# Fitting a helical minibinder to a face of strands and loops

A binding site that mixes nonpolar and polar groups poses a double problem: the binder must cover the hydrophobic side chains while leaving the charges and hydrogen-bonding groups either paired or in water. Such a site was presented by a gamma-butyrobetaine hydroxylase-like N-terminal domain-containing protein from a Planctomycetaceae bacterium.

Target sequence: MPTVEPTQLTRLDDGALRIAWSNGEVRKYTVQELRSRCPCATCRQEAVASDAEMFPVLSVGGQEKLQIVRMTPMGNYAYAIEFSDGHNTGIYSLTLLVSLGEPDQ

Starting sequence of the 82-residue binder: NNYESVVDMMAAFLEMLEKNEEIRRNVSMEDRLDVVSRGMDLAVKKRLSLKEIYKKMVKFYRERISEKDTKEIVDILREVMQ

This is the structural model for those sequences.
């Protein structure tokens, strides 16, 4: 059942993503949240391992602000997102995106 | 394989799958996205050929849908991979 779909996507000057949804909601997503919640197979496997043993992973991203480099529509129900750290295999469903971020009033 | 070409191919594949009623009934959207995500990893990170990725995707669907529907998936993948 198609219920909610994006009507506008905007990358803000601070790097955050803003999505206006067909139900009238507007949500803002930090790049950090999107990167940490990446649903790709590799990230899902790493998340399971992290839960089994709490290993905070410190990356070189601490010196440069992580950014979205590209978003590509995948069918009518997802986006592929490429990040400035080179990670580019995440496919974010619209259902996932509606569940993330914060209302942007 | 460059990244832009891989993304375009996978997006076209998902769109074709979305238009197939039998696949929508037998393969959830989450499973379709999972297969494509694994295909993206293989193409980008392991640099496997499209033929090798095709074989792995066919195996995934063969395990989850009927033999009849699997043949249809094979045909769809063949169109996308050419």
């Amino acid at each position: 059942m198609p219920t909610v779909e994006p009507t506008q996507l905007t990358r803000l000057d601070d790097g955050a993503l803003r999505i206006a949804w067909s139900n009238g909601e507007v949500r803002k997503y930090t790049v950090q949240e999107l990167r940490s919640r990446c649903p790709c197979a590799t990230c899902r496997q790493e998340a399971v391992a992290s839960d089994a043993e709490m290993f905070p992973v410190l990356s070189v991203g601490g010196q440069e602000k992580l950014q979205i480099v590209r978003m590509t529509p995948m069918g009518n129900y997802a986006y592929a997102i490429e990040f400035s750290d080179g990670h580019n295999t995440g496919i974010y469903s619209l259902t996932l995106l509606v569940s993330l971020g914060e209302p942007d009033q | 394989n460059n990244y832009e070409s891989v993304v375009d191919m996978m997006a076209a594949f998902l769109e074709m799958l979305e238009k197939n009623e039998e696949i929508r009934r037998n393969v959830s959207m989450e499973d379709r996205l999972d297969v494509v995500s694994r295909g993206m990893d293989l193409a980008v990170k392991k640099r496997l050929s499209l033929k090798e990725i095709y074989k792995k995707m066919v195996k995934f669907y063969r395990e989850r849908i009927s033999e009849k529907d699997t043949k249809e998936i094979v045909d769809i993948l063949r169109e996308v991979m050419q």

All structures and outcomes were computed rather than measured, each effect coming from a comparison of predicted interfaces. Every trial was made on, and judged against, the best design so far, called the reference.

At the start, binder helix 1 lay against target Thr72, Met74 and Tyr77, while helix 3 reached target Thr42, Tyr77, Ala78, Thr89 and Ile91. Substitutions always refer to the binder.

## Trial 1: p.Tyr3Phe and p.Glu4Lys

Together, p.Tyr3Phe and p.Glu4Lys left predicted affinity about the same. In the binder's N-terminal loop, Tyr3 had rested on target Asn88 and Glu4 had grazed target Arg70. Neither replacement held a steady contact, which suggested that these interactions were dispensable. The starting design remained the reference.

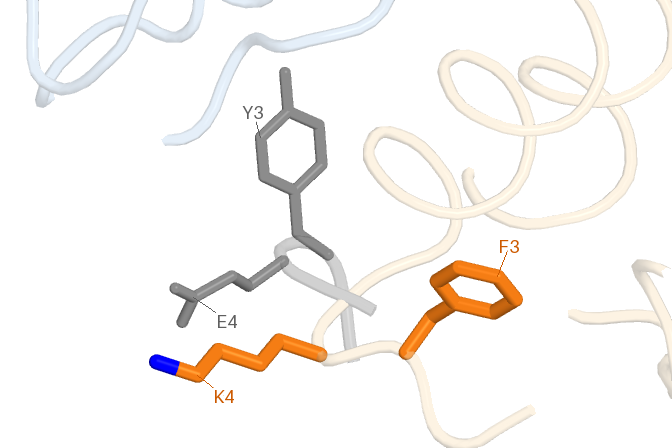
The p.Tyr3Phe and p.Glu4Lys sites, with the old binder laid onto the new pose, old side chains in gray and new ones in orange; target residues, blue in the close-ups, are too distant to appear here. In every panel, a dashed line is a polar contact in that particular model; the text goes by what most predictions agree on, which may be fewer bonds.

## Trial 2: p.Tyr3Leu

The p.Tyr3Leu variant underperformed in silico and was dropped. It could not be placed reliably on the target, so what became of the contact with target Asn88 was unknown. Since phenylalanine had been tolerated here, albeit alongside another substitution, an aromatic ring may have suited this loop better than a branched chain.

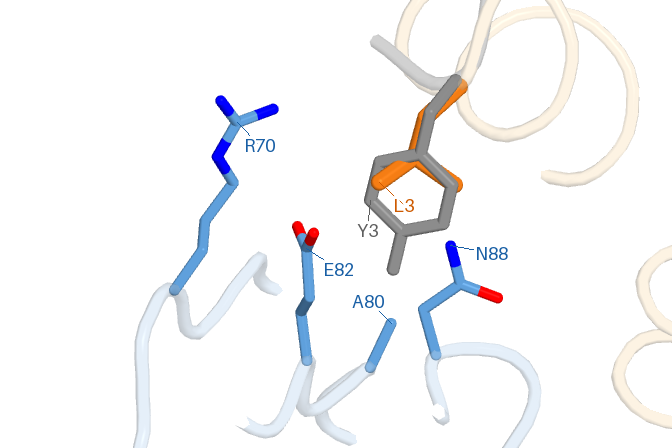
The p.Tyr3Leu variant laid onto the earlier pose, near target Arg70, Ala80, Glu82 and Asn88.

## Trial 3: p.Arg32Trp and p.Met40Thr

Combining p.Arg32Trp with p.Met40Thr was predicted to weaken binding greatly, and neither was kept. In helix 3, Arg32 had brushed target Tyr77 and Met40 had covered target Thr89 and Ile91. The variant gave no trustworthy pose. Either the bulky indole or the short, β-branched threonine could have been responsible.

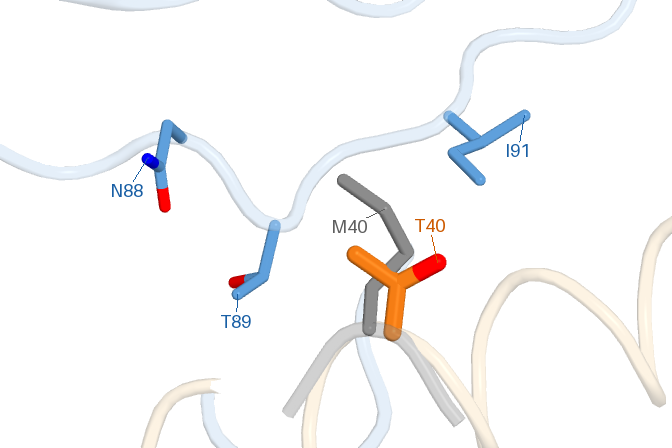
The p.Met40Thr substitution beside target Asn88, Thr89 and Ile91.

## Trial 4: p.Val7Tyr

Predicted affinity was lower with p.Val7Tyr, which was discarded. Val7, in helix 1, had packed against target Thr72. Tyrosine kept that contact, reached target Met74 and hydrogen-bonded to the backbone of target Pro73. These additions did not explain the decline, though the large ring may have been awkward to accommodate.

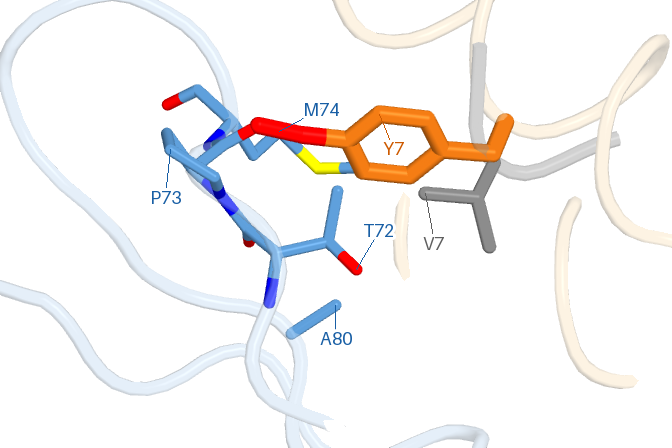
The p.Val7Tyr substitution with target Thr72, Pro73, Met74 and Ala80.

## Trial 5: p.Arg38Glu

The charge reversal p.Arg38Glu was computed to be roughly neutral and was not adopted. Arg38, in helix 3, had lacked a stable partner, whereas glutamate lay against target Ala41 and formed a salt bridge with target Arg44. An ion pair may only repay the cost of stripping water from its charges, a plausible reading here.

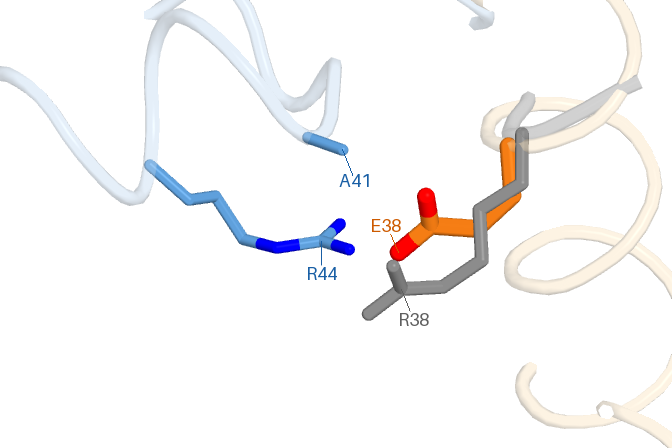
The p.Arg38Glu substitution with target Ala41 and Arg44.

## Trial 6: p.Ala11Gly

With p.Ala11Gly, predicted binding hardly changed, and the reference stood. Removing this helix 1 methyl group left only a glancing contact with target Met74. Binder Val7 picked up that methionine, perhaps compensating, while binder Leu33 lost target Tyr77.

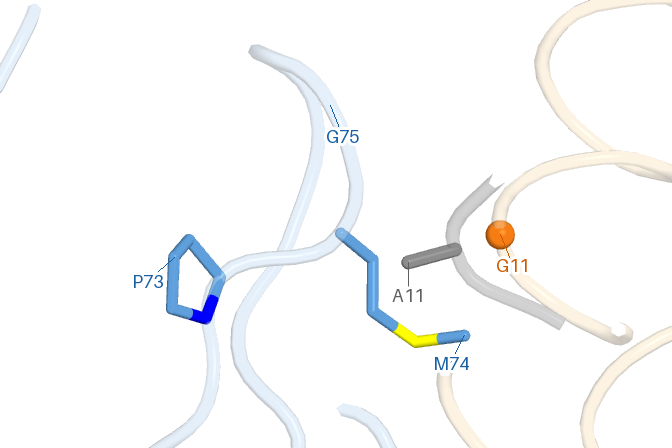
The p.Ala11Gly substitution near target Pro73, Met74 and Gly75.

## Trial 7: p.Thr70Val

The p.Thr70Val variant outperformed the reference in silico and replaced it. Neither residue at this helix 5 position made steady contact with the target, but the pose shifted. Binder Met10 settled on target Thr89 and Ile91, and binder Glu18 hydrogen-bonded to target Tyr77. Binder Met40 left Thr89, and binder Lys45 lost its bond to target Thr42. Exchanging a hydroxyl for a methyl presumably acted indirectly, through the binder's own packing.

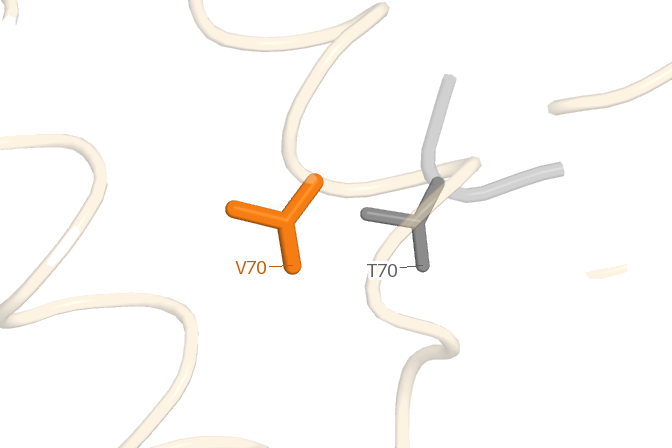
The p.Thr70Val site, with the old binder laid onto the new pose and no target residue close enough to draw.

## Trial 8: p.Ala11Gly and p.Leu14Phe

Pairing p.Ala11Gly with p.Leu14Phe gave no clear change in predicted affinity, so the pair was set aside. In helix 1, Leu14 had touched target Met74; phenylalanine added target Tyr77, while Gly11 all but released Met74. Binder Val7 gained target Arg70, Ala80 and Asn88, but binder Glu18 and Leu33 lost their interactions with Tyr77. Gains and losses may have cancelled.

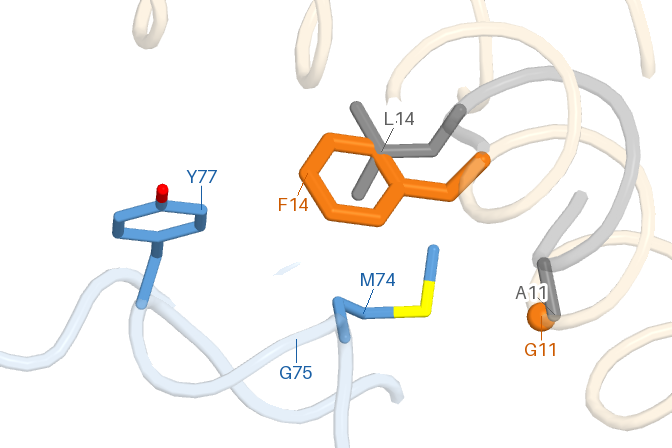
The p.Leu14Phe and p.Ala11Gly substitutions with target Met74, Gly75 and Tyr77.

## Trial 9: p.Met29Ile

In silico, p.Met29Ile performed on a par with the reference and was not retained. Both side chains packed against target Tyr77 from helix 3, so the ring apparently accepted either hydrophobic shape.

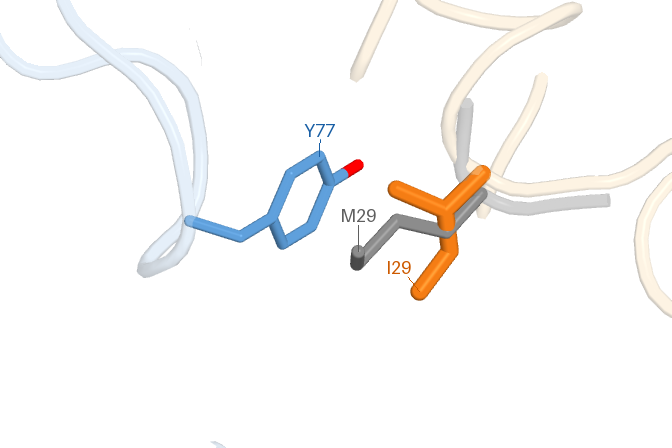
The p.Met29Ile substitution beside target Tyr77.

## Trial 10: p.Val36Ile

Predicted binding was essentially unaffected by p.Val36Ile, and valine stayed. Either residue met target Ile91 from helix 3. The extra carbon reached no new partner, while binder Ala11 lost target Met74 and binder Ser37 stopped packing on Ile91.

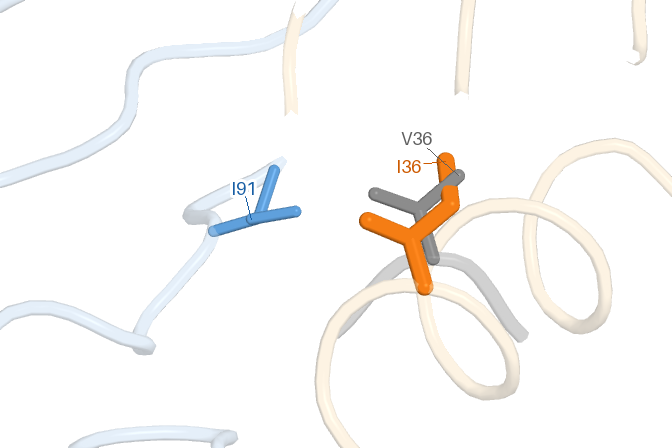
The p.Val36Ile substitution beside target Ile91.

## Trial 11: p.Leu14Phe

On its own, p.Leu14Phe was predicted to strengthen binding, and it entered the reference. Where leucine had met only target Met74, the ring spanned Met74, Gly75 and Tyr77. A flat aromatic face suits methionine sulfur, exposed glycine backbone and another ring. Binder Val7 gained target Arg70, Ala80 and Glu82, although binder Ala11 lost Met74 and binder Glu18 and Leu33 again lost Tyr77. Comparison with trial 8 implied that Gly11 had masked the benefit, perhaps by loosening the helix.

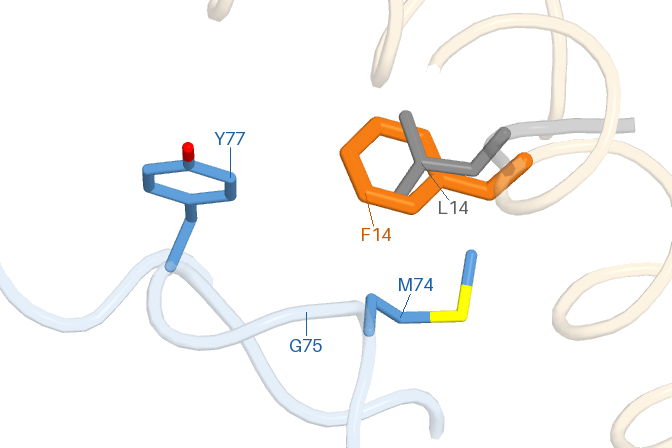
The p.Leu14Phe substitution with target Met74, Gly75 and Tyr77.

## Trial 12: p.Asp8Tyr

The substitution p.Asp8Tyr was computed to be strongly unfavorable and was rejected. From helix 1, Asp8 had formed a salt bridge with target Arg70 and a hydrogen bond with target Thr72. No dependable pose emerged for the variant, so a poor fit of the large, uncharged ring at this polar spot remained only an inference.

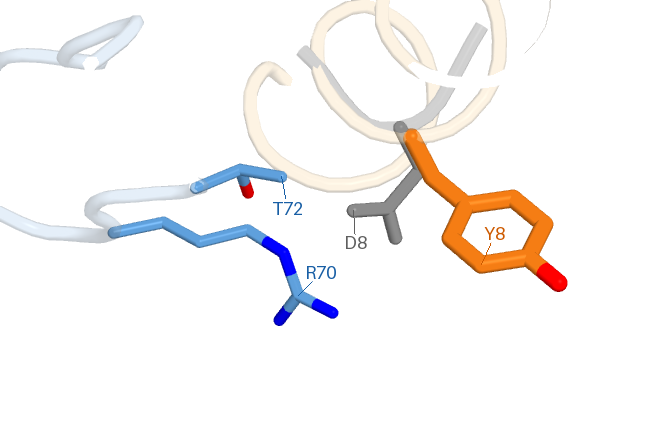
The p.Asp8Tyr variant laid onto the earlier pose, near target Arg70 and Thr72.

## Trial 13: p.Val7Asn and p.Asp41Glu

Predicted affinity was higher with p.Val7Asn and p.Asp41Glu, and both were carried forward. Val7 had touched target Arg70, Thr72, Ala80, Glu82 and Asn88; asparagine kept only Arg70 and Ala80. In helix 3, Asp41 had hydrogen-bonded to target Thr42. The longer glutamate packed against target Cys40 and Thr89, and bonded to the backbone of target Ala41 and Thr42 and to both threonine side chains.

Backbone amides and hydroxyls are good partners for a carboxylate, making this network an attractive explanation, but neither substitution was tested alone. Binder Asp8 meanwhile lost its bonds to Arg70 and Thr72, so their loss alone probably did not explain trial 12.

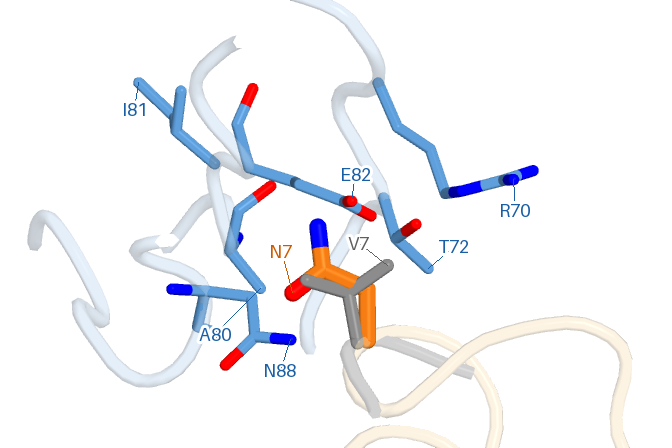
The p.Val7Asn substitution among target Arg70, Thr72, Ala80, Ile81, Glu82 and Asn88.

## Trial 14: p.Ser5Trp and p.Val6Thr

The variant carrying p.Ser5Trp and p.Val6Thr underperformed by a wide margin in silico and was abandoned. Ser5, in the loop before helix 1, had packed against and hydrogen-bonded to target Arg70; tryptophan found no lasting partner. Thr6 preserved valine's contact with target Asn88. Binder Asn7 lost Arg70 and Ala80, and binder Glu41 lost target Cys40. The indole may have displaced the start of the helix, though an effect of threonine could not be excluded.

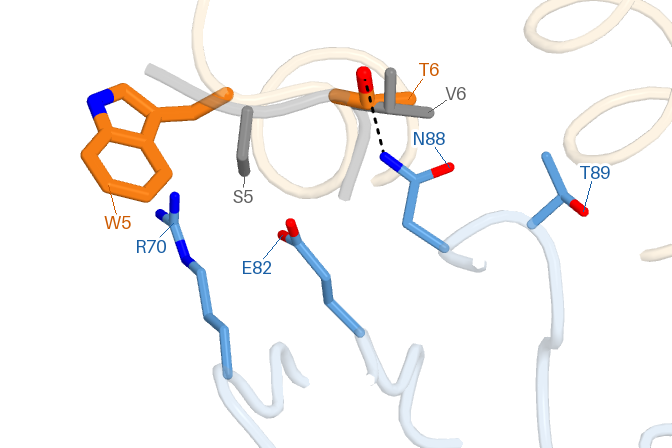
The p.Val6Thr and p.Ser5Trp substitutions near target Arg70, Glu82, Asn88 and Thr89.

## Trial 15: p.Asp34Ser and p.Ser37Gly

Much weaker binding was predicted for p.Asp34Ser with p.Ser37Gly, and the reference was kept. Ser34 could not replace the salt bridge from Asp34 to target Arg44. Ser37 had bonded to the backbone of target Thr89 and touched target Ile91, whereas glycine scarcely reached either. Helix 3 thus lost two polar anchors and acquired a poor helix former, effects that could not be separated.

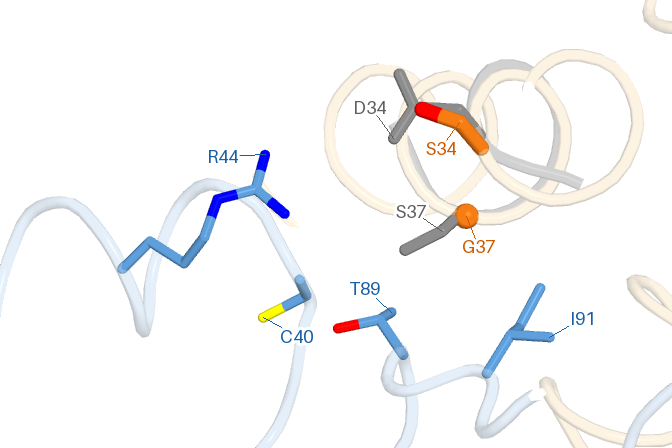
The p.Ser37Gly and p.Asp34Ser substitutions with target Cys40, Arg44, Thr89 and Ile91.

## Trial 16: p.Leu33Ile

The isomeric swap p.Leu33Ile was computed to be unfavorable and was not kept. From helix 3, leucine had reached target Ala78 and Ile91, but isoleucine met only Ile91. Branching closer to the backbone probably left Ala78 uncovered.

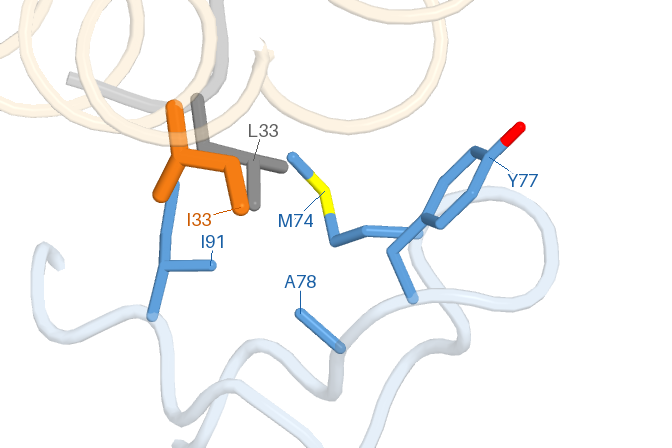
The p.Leu33Ile substitution with target Met74, Tyr77, Ala78 and Ile91.

## Trial 17: p.Asp8Glu

Predicted affinity held steady with p.Asp8Glu, and aspartate remained. By now Asp8 only skirted target Arg70 and Thr72, and glutamate skirted Arg70 alone. Binder Glu41 lost its backbone bond to target Ala41 at no evident cost. Either acid seemed acceptable here.

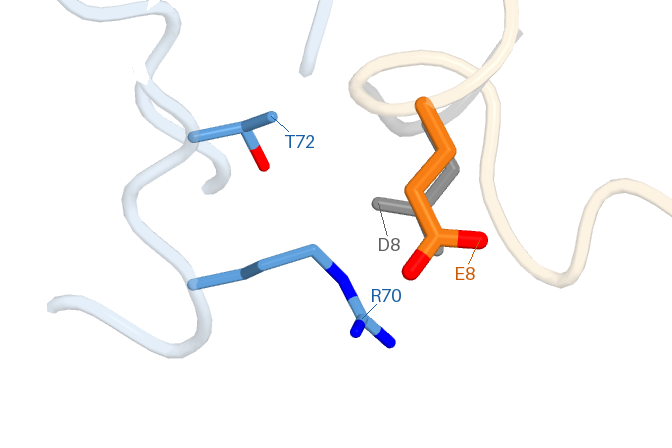
The p.Asp8Glu substitution near target Arg70 and Thr72.

## Trial 18: p.Ala11Ser

The p.Ala11Ser variant roughly matched the reference in silico and was not adopted. Both residues lay at the fringe of target Thr72, Pro73 and Met74, and the added hydroxyl found no hydrogen bond.

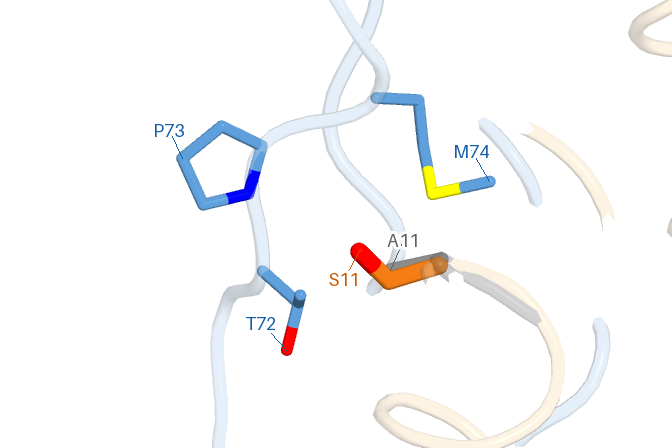
The p.Ala11Ser substitution near target Thr72, Pro73 and Met74.

## The final design and what the target wanted

The best design came from trial 13 and carried p.Val7Asn, p.Leu14Phe, p.Asp41Glu and p.Thr70Val. It far outperformed the start in silico, and its interface was predicted with confidence.

Final sequence: NNYESVNDMMAAFFEMLEKNEEIRRNVSMEDRLDVVSRGMELAVKKRLSLKEIYKKMVKFYRERISEKDVKEIVDILREVMQ

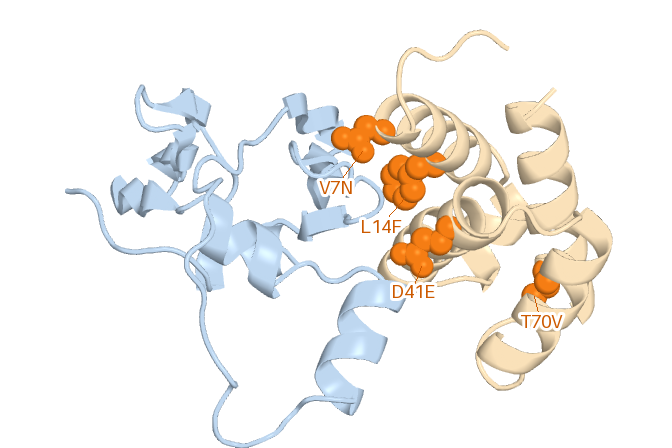
The final complex, with the target in pale blue, the binder in pale orange and side chains that differ from the start as orange spheres.

The predictions favored a hydrophobic center: an aromatic ring at binder position 14 over target Met74, Gly75 and Tyr77, and leucine at 33 against target Ala78 and Ile91. Binder Met10 covered target Thr89 and Ile91, while positions 29 and 36 accepted either hydrophobic residue tried. Away from the interface, valine was preferred to threonine at binder position 70.

Around that center, the favored design placed binder Ser5 and Asn7 at target Arg70, binder Asp34 at target Arg44, binder Ser37 at the target Thr89 backbone, and binder Glu41 among target Ala41, Thr42 and Thr89. Evidence for these polar residues came from paired substitutions, leaving their individual worth uncertain.

The predictions argued against tyrosine at binder positions 7 and 8, leucine at 3, isoleucine at 33, and glycine at 11 alongside Phe14. They also disfavored the pairs Trp5 with Thr6, Trp32 with Thr40, and Ser34 with Gly37. Extra contacts, even a new salt bridge, did not by themselves ensure higher predicted affinity.